Mutating a nanobody against THAP domain-containing protein 4

A histidine on one strand of the target, THAP domain-containing protein 4 from bees (Anthophila), lay against two phenylalanines from the starting nanobody's CDR3 loop. Nothing here was measured experimentally; all structures and binding effects were computational predictions.

Target sequence: MKKLTMHEAIKPLAWLKGIWKTRENCPGNGKFPTITPFEYHEEMNWYSIGQPILNYVAKSWDAETKKPLHYEMGFLKIIPDTNKIHLLLSHNFGVTTIEEGTFEDKIIKLRSTNITRPTKGASSHKVIKIQREFKLIENCLQHKLYMATENTPELHEHLCAVYIRKDDA

Starting nanobody: DVQLQESGGGLVQAGGSLRLSCAASGSVDSLRQIGWWRQAPGKEREFVARILINGKKELADSVKGRFTISIDSAENTLALQMNRLKPEDTAVYYCFAFRFFEYWGQGTQVTVSS

Predicted complex (target, then binder):
């Protein structure tokens, strides 16, 4: 099958492209002030189909029970002639997010600028802020996510994981 | 998405019992944690009891031996059985769930008279 050529406009983020997975003996860590810390595994795929965007899909599961946890998907784009980026996501817990930020070298930093949910059937309390960092360190991808909620309004680290590219496993 | 609705609060004399219930609109089986917190007037919310995704239960030291937490998966409800209640247990009790984000109920008042 012929591989699609990555669009020139998104090539500055070529280092992110690929299938990334947490190693079995090195799960990600989850914490927040209101919960008992937990461990998880995640697989994420950043891929191109020739458009000036990266497509993104990530799925996670509990490290002990293997139960599915979170599924998110969406699109990352670079604002032309800048280092500014937009990440638009849908989450399987009923929320859509718009995250905006910048990249520099092999570091991506994003913060939520819009968090939207359906007007009916929404949960009783809401996340109010998400911040993320993706960083490539010695062929490993690091993802950190920070969160604030209405009842825990200070920003706290929530998720942290290190991934290897699936072809390097 | 998860919506939580508490019931079962009320007034009870010290030494008595109450059973709180929390109905969930989504599947409780997919939650990382589900449990109860409480808040007395002028105080911060404090942890009471929770059930983890692997079925393990955790209770605050102040309620161990008196409170029991359980899930009825068929009814998709969380329960808190509160025995030997003390005036210090007076608070608004909140149902709490966590999947990726926090989900909180609106709260139910428990008042323990001496």
């Amino acid at each position: 099958m012929k591989k699609l050529t990555m669009h020139e406009a998104i090539k500055p983020l070529a280092w992110l492209k690929g299938i990334w997975k947490t190693r079995e003996n090195c799960p990600g860590n989850g914490k927040f002030p209101t919960i008992t810390p937990f461990e998880y595994h995640e697989e994420m795929n950043w891929y191109s189909i020739g458009q000036p965007i990266l497509n993104y899909v990530a799925k996670s599961w509990d490290a002990e029970t293997k139960k599915p946890l979170h599924y998110e998907m969406g699109f990352l784009k670079i604002i032309p002639d800048t280092n500014k980026i937009h990440l638009l996501l849908s989450h399987n817990f009923g929320v859509t997010t718009i995250e905006e930020g910048t990249f520099e070298d092999k570091i991506i930093k994003l913060r939520s600028t819009n968090i939207t949910r359906p007007t009916k059937g929404a949960s009783s309390h809401k996340v109010i802020k998400i911040q993320r960092e993706f960083k490539l360190i010695e062929n490993c991808l690091q993802h950190k996510l920070y969160m604030a909620t209405e009842n825990t309004p200070e920003l706290h680290e929530h998720l942290c994981a290190v991934y290897i590219r699936k072809d390097d496993a | 998405d998860v919506q939580l609705q508490e019931s079962g609060g009320g007034l009870v004399q010290a030494g008595g019992s109450l059973r709180l219930s929390c109905a969930a609109s989504g599947s409780v089986d997919s939650l990382r944690q589900i449990g109860w917190w409480r808040q007395a007037p002028g105080k911060e919310r404090e942890f009471v009891a929770r059930i983890l995704i692997n079925g393990k239960k955790e209770l605050a030291d102040s309620v161990k031996g008196r409170f029991t937490i359980s899930i009825d998966s068929a009814e998709n409800t969380l329960a808190l059985q509160m025995n030997r209640l003390k005036p210090e247990d007076t608070a608004v009790y909140y149902c709490f769930a966590f999947r990726f984000f926090e989900y909180w109920g609106q709260g139910t008042q428990v008042t323990v008279s001496s």

Numbering ran sequentially along each chain, not by an antibody scheme, making that histidine His158. Each trial mutated the baseline, the best binder so far.

Trial 1 combined Arg32Ser in CDR1 with Ile53Arg in CDR2, which appeared to compromise predicted binding. Arg32 had rested against the target's Phe38 and Leu69, whereas serine only grazed Leu69. Arg53 kept isoleucine's contacts with target Asp62 and Lys67, adding Leu69 and a hydrogen bond to the Pro68 backbone. Lost hydrophobic cover may have outweighed those gains, though neither mutation was tested alone.

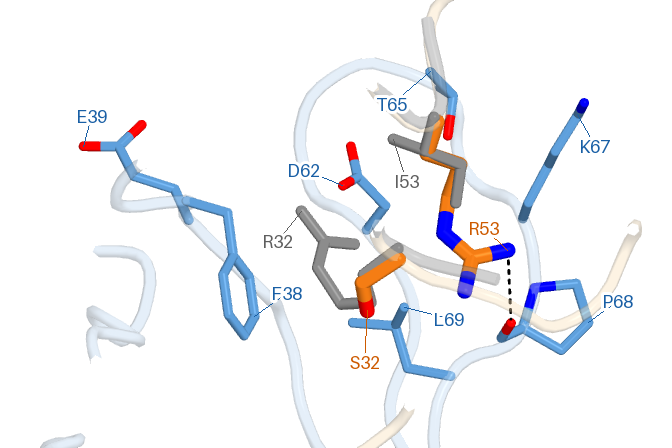
Arg32Ser and Ile53Arg near Phe38, Asp62, Lys67 and Leu69, with old side chains gray, new ones orange and target residues blue. Throughout, dashed lines are the polar contacts of just the one model drawn; the text goes by what most predictions agree on, which may be fewer bonds.

In trial 2, Asp29Glu in CDR1 was predicted to be equivalent to the baseline and was not kept. Aspartate had only brushed the target's Lys67, and glutamate found no lasting partner, so little seemed to be at stake.

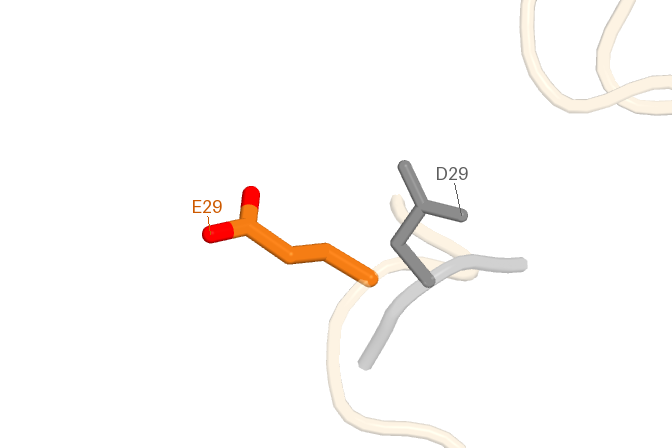
Asp29Glu, with no target residue near enough to draw.

Carrying Arg32Leu, the binder in trial 3 formed a stronger predicted interaction and became the baseline. Arginine had touched the target's Phe38 and Leu69; leucine settled against Phe38. A compact, uncharged side chain probably suited this greasy patch better than a charged one.

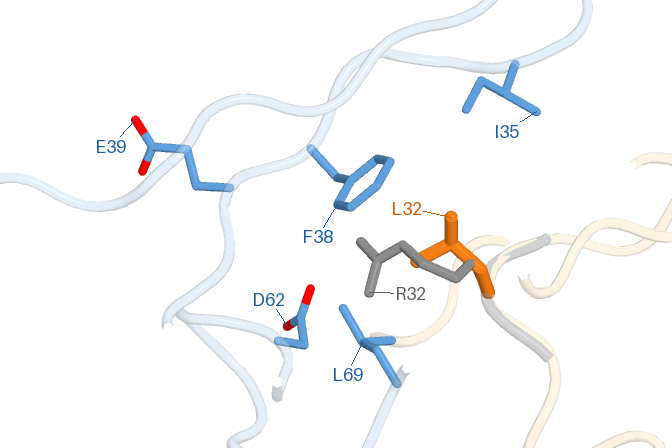
Arg32Leu near the target's Ile35, Phe38 and Leu69.

In trial 4, Arg50Thr in CDR2 and Glu102Asn in CDR3 were predicted to be severely detrimental. Arg50 had lain against target Ile35 and hydrogen-bonded to Thr36, while Glu102 had bonded to target Thr34, Thr149 and Thr152. The mutant could not be placed reliably, leaving its contacts unknown. Shorter, neutral side chains plausibly failed to sustain this polar network.

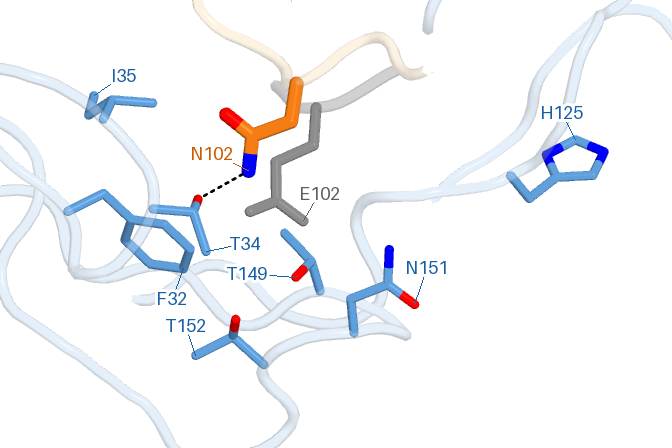
Glu102Asn near the target's Thr34, Thr149 and Thr152.

Trial 5 evaluated Phe100Tyr in CDR3, predicted to bind about as tightly as the baseline, which stayed in place. The ring still met the target's His70 and Phe93, trading Leu145 for Leu159, and the backbone hydrogen bond to His158 survived. The added hydroxyl was apparently tolerated without helping.

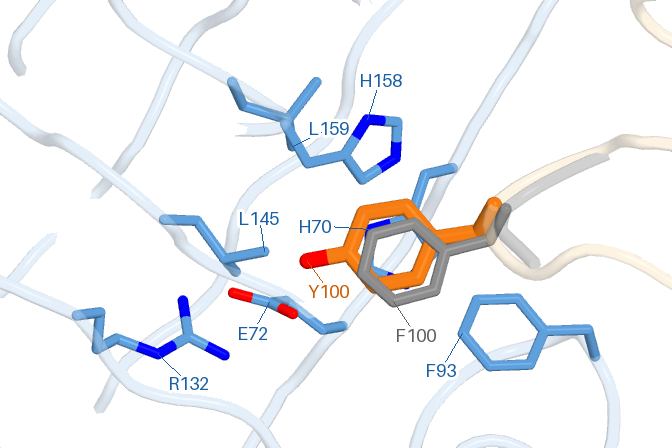
Phe100Tyr near the target's His70, Phe93, Leu145 and Leu159.

Phe98Tyr, also in CDR3, appeared to weaken predicted binding in trial 6. Phenylalanine had nestled among the target's Phe32, Ile35, Met147 and His158. Tyrosine gained Phe38 and a hydrogen bond to His158 but left Phe32 and Met147. In this setting, the new bond may not have repaid the lost hydrophobic contact.

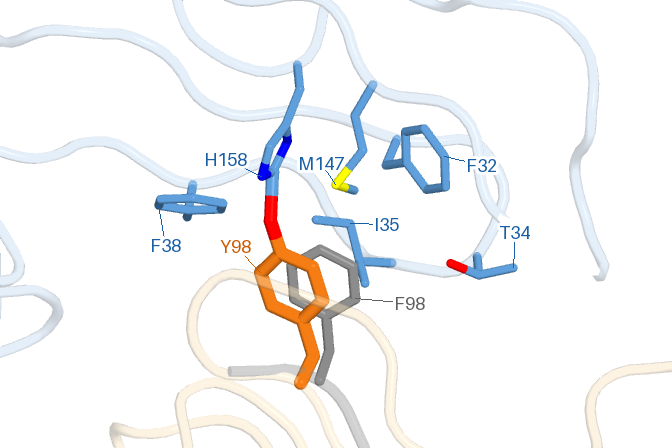
Phe98Tyr near the target's Phe32, Ile35, Phe38, Met147 and His158.

In trial 7, Val28Ile, Ile53Ser, Phe98Tyr and Phe100Tyr together were predicted to beat the baseline, and replaced it. Binder position 28, in CDR1, had no stable contact either way. Ser53 left target Asp62 and made a backbone hydrogen bond with Lys67. Tyr98 again bonded to target His158, while Tyr100 lay against Leu69, His70, His158 and Leu159. Neither tyrosine had helped alone, so the gain presumably came from the other mutations or from the combination.

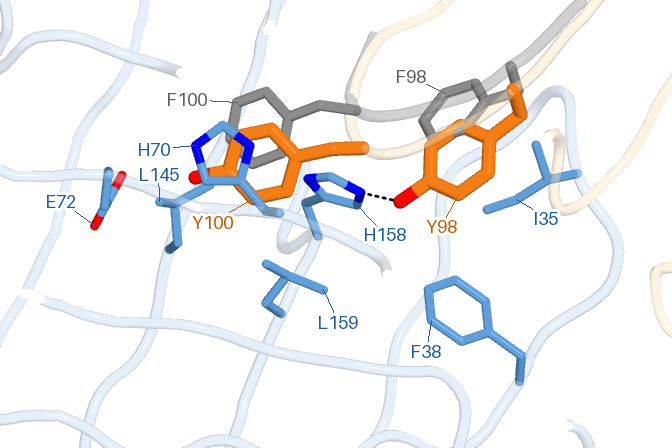
Phe98Tyr and Phe100Tyr near the target's Phe38, His70, His158 and Leu159.

With Tyr100His and Tyr103Asp in CDR3, the modelled interaction in trial 8 was far weaker than the baseline's. His100 bonded to the target's Leu69 backbone and touched Asn92 and Phe93, but abandoned His70, His158 and Leu159. Asp103 scarcely reached target His125, where tyrosine had rested, and hydrogen bonds from the binder's N-terminus disappeared. Losing both large rings probably loosened the fit.

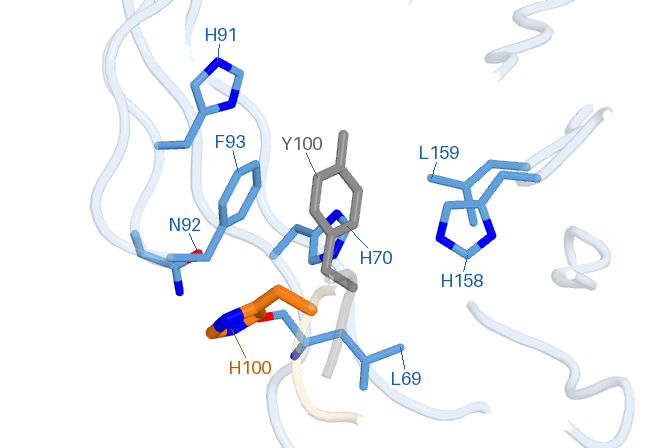
Tyr100His near the target's Leu69, His70, Phe93 and His158.

Lys56Arg in CDR2, in trial 9, was predicted to be neutral and was set aside. Neither side chain engaged the target consistently, and the positive charge was conserved.

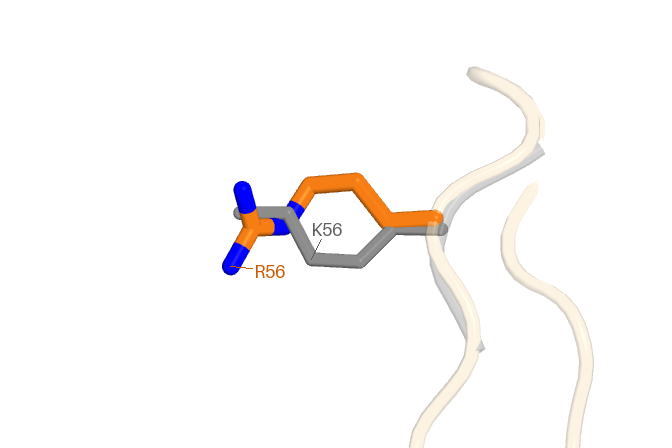
Lys56Arg, with no target residue within drawing range.

Trial 10 evaluated Ser30Asn and Gln33Glu in CDR1, giving a much looser predicted binder. Asn30, like serine, only skimmed the target's Pro68. Glu33 kept glutamine's contact with target Ile35 and its bond to the Thr36 backbone, but no longer nestled against Thr36. The binder's Arg50 also lost Ile35, and its Val2 lost Ser124. These shifts hardly explained so large a drop; a partly buried negative charge may have contributed.

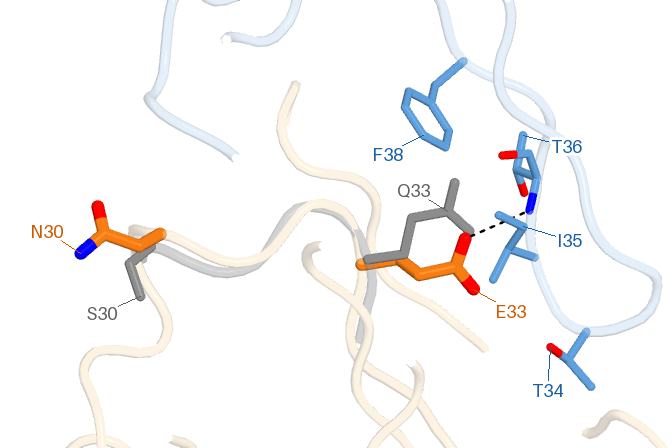
Ser30Asn and Gln33Glu near the target's Ile35, Thr36 and Phe38.

In trial 11, Leu32Trp with Tyr103Ser appeared to damage predicted binding badly. Tryptophan kept the target's Phe38 and Leu69 and reached Asp62 and Lys67, while Ser103 stayed against target His125 and added a hydrogen bond. However, the binder's Ser53, Tyr100 and Glu102 each gave up some packing. Crowding by tryptophan or removal of the ring could have been responsible.

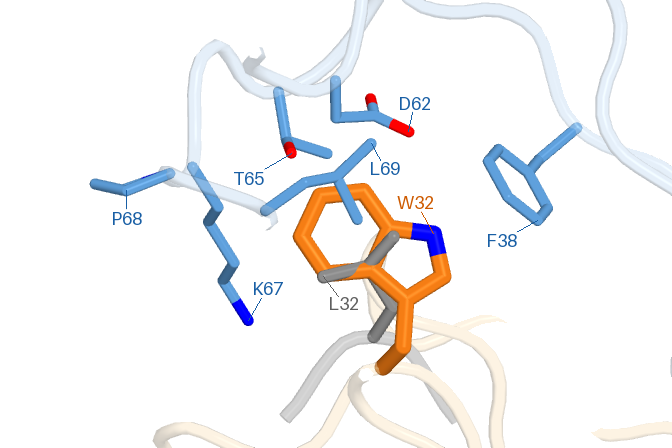
Leu32Trp near the target's Phe38, Asp62, Lys67 and Leu69.

Against the baseline, Ile34Val in CDR1 with Arg99Gln in CDR3 was predicted to be better in trial 12, and both were carried forward. Binder position 34 made no persistent target contact in either form. Arg99 had leaned on the target's Leu69 and Phe93; glutamine kept Phe93 and hydrogen-bonded to the Pro68 and Leu69 backbone. An amide suits exposed backbone, although valine might also have helped indirectly.

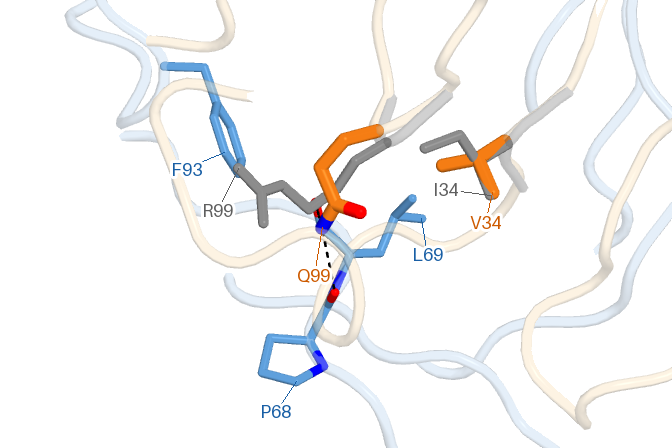
Arg99Gln and Ile34Val near the target's Pro68, Leu69 and Phe93.

Carrying Tyr100Ser, the binder in trial 13 made a weaker predicted interaction. Serine hydrogen-bonded to the target's His70 and Leu69 backbone and touched Phe93, but lost tyrosine's hold on His158 and Leu159. Histidine had lost these too, suggesting that spanning the site took a large, mostly hydrophobic ring.

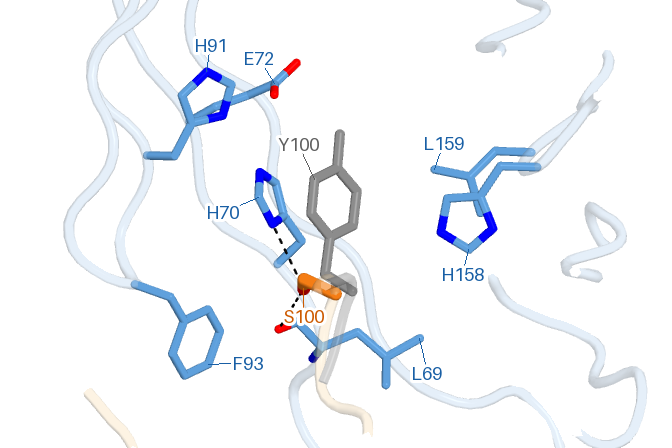
Tyr100Ser near the target's Leu69, His70, His158 and Leu159.

In trial 14, the reversions Val34Ile and Ser53Ile were predicted to be strongly detrimental. Binder Ile34, like valine, held no target contact. Ile53 touched target Lys67 without serine's backbone hydrogen bond, and the binder's Tyr98 and Tyr100 both slipped off Leu69. The smaller residues may have let the loops seat better, though their roles were not separated.

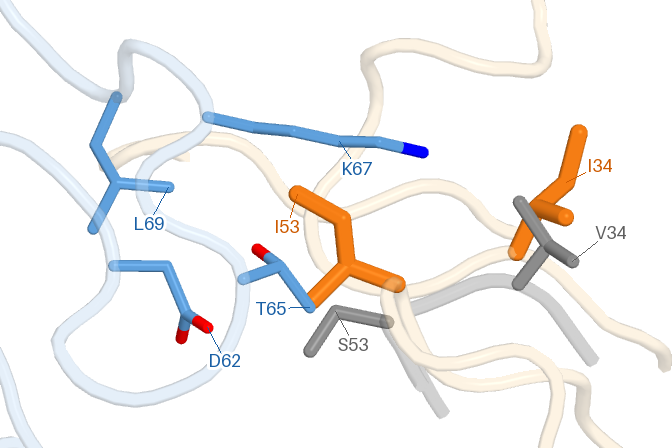
Ser53Ile and Val34Ile near the target's Asp62, Lys67 and Leu69.

Trial 15 evaluated Ser53Gln, Tyr98Phe, Gln99Arg and Tyr100Phe, yielding a looser predicted binder. Gln53 swapped the bond to target Lys67 for one to Asp62. Phe98 regained target Phe32 and Met147 but lost the His158 hydrogen bond, Arg99 lacked glutamine's backbone bonds, and Phe100 shifted toward target Phe93 and Leu145. Contact with the target's Leu69 dwindled throughout, a plausible shared cause.

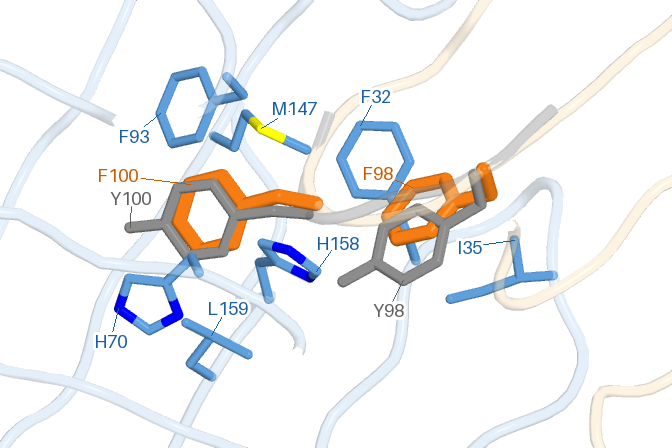
Tyr98Phe and Tyr100Phe near the target's Phe32, Phe93, Met147 and His158.

In trial 16, Asp29Ser, Arg50Thr, Tyr98His and Tyr103His appeared to compromise predicted binding heavily. Ser29 preserved a backbone bond that Asp29 now made with target Lys67, but Thr50 lost arginine's grip on target Thr34, Ile35 and Thr36. His98 still bonded to target His158 while giving up Phe38 and Leu69, and His103 left target His125, barely reaching Ser123. Any of these losses could have mattered.

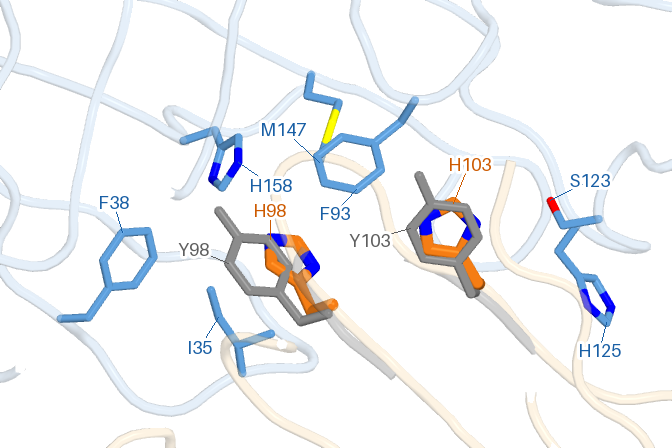
Tyr98His and Tyr103His near the target's Phe38, Ser123, His125 and His158.

The best design was therefore that of trial 12, predicted to bind far better than the start. It carried Val28Ile, Arg32Leu, Ile34Val, Ile53Ser, Phe98Tyr, Arg99Gln and Phe100Tyr.

Final nanobody: DVQLQESGGGLVQAGGSLRLSCAASGSIDSLLQVGWWRQAPGKEREFVARILSNGKKELADSVKGRFTISIDSAENTLALQMNRLKPEDTAVYYCFAYQYFEYWGQGTQVTVSS

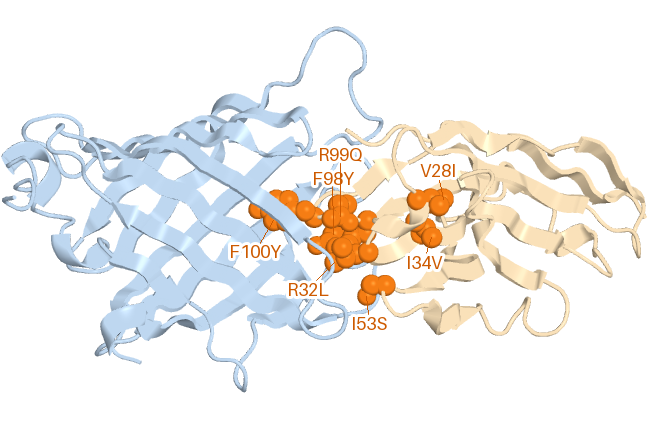
The whole final complex, with the target pale blue, the binder pale orange and side chains that differ from the start as orange spheres.

Overall, the predictions favored a binder with leucine at position 32 against the target's Phe38 and Leu69, and large aromatic rings at 98 and 100 around target His158, with tyrosines paying off only alongside other mutations. The binder's Ser53 and Gln99, hydrogen-bonding along the target's Lys67 to Leu69 stretch, belonged to the best combination. Its Gln33, Arg50 and Glu102 served the target's threonines, and its Tyr103 covered His125; all looked worth preserving, although they were changed only in groups. Conservative swaps at binder positions 29 and 56 offered nothing. The predictions argued against serine at 100 and, less directly, against tryptophan at 32, bulk at 53, negative charge at 33, and smaller side chains at 50, 102 or 103.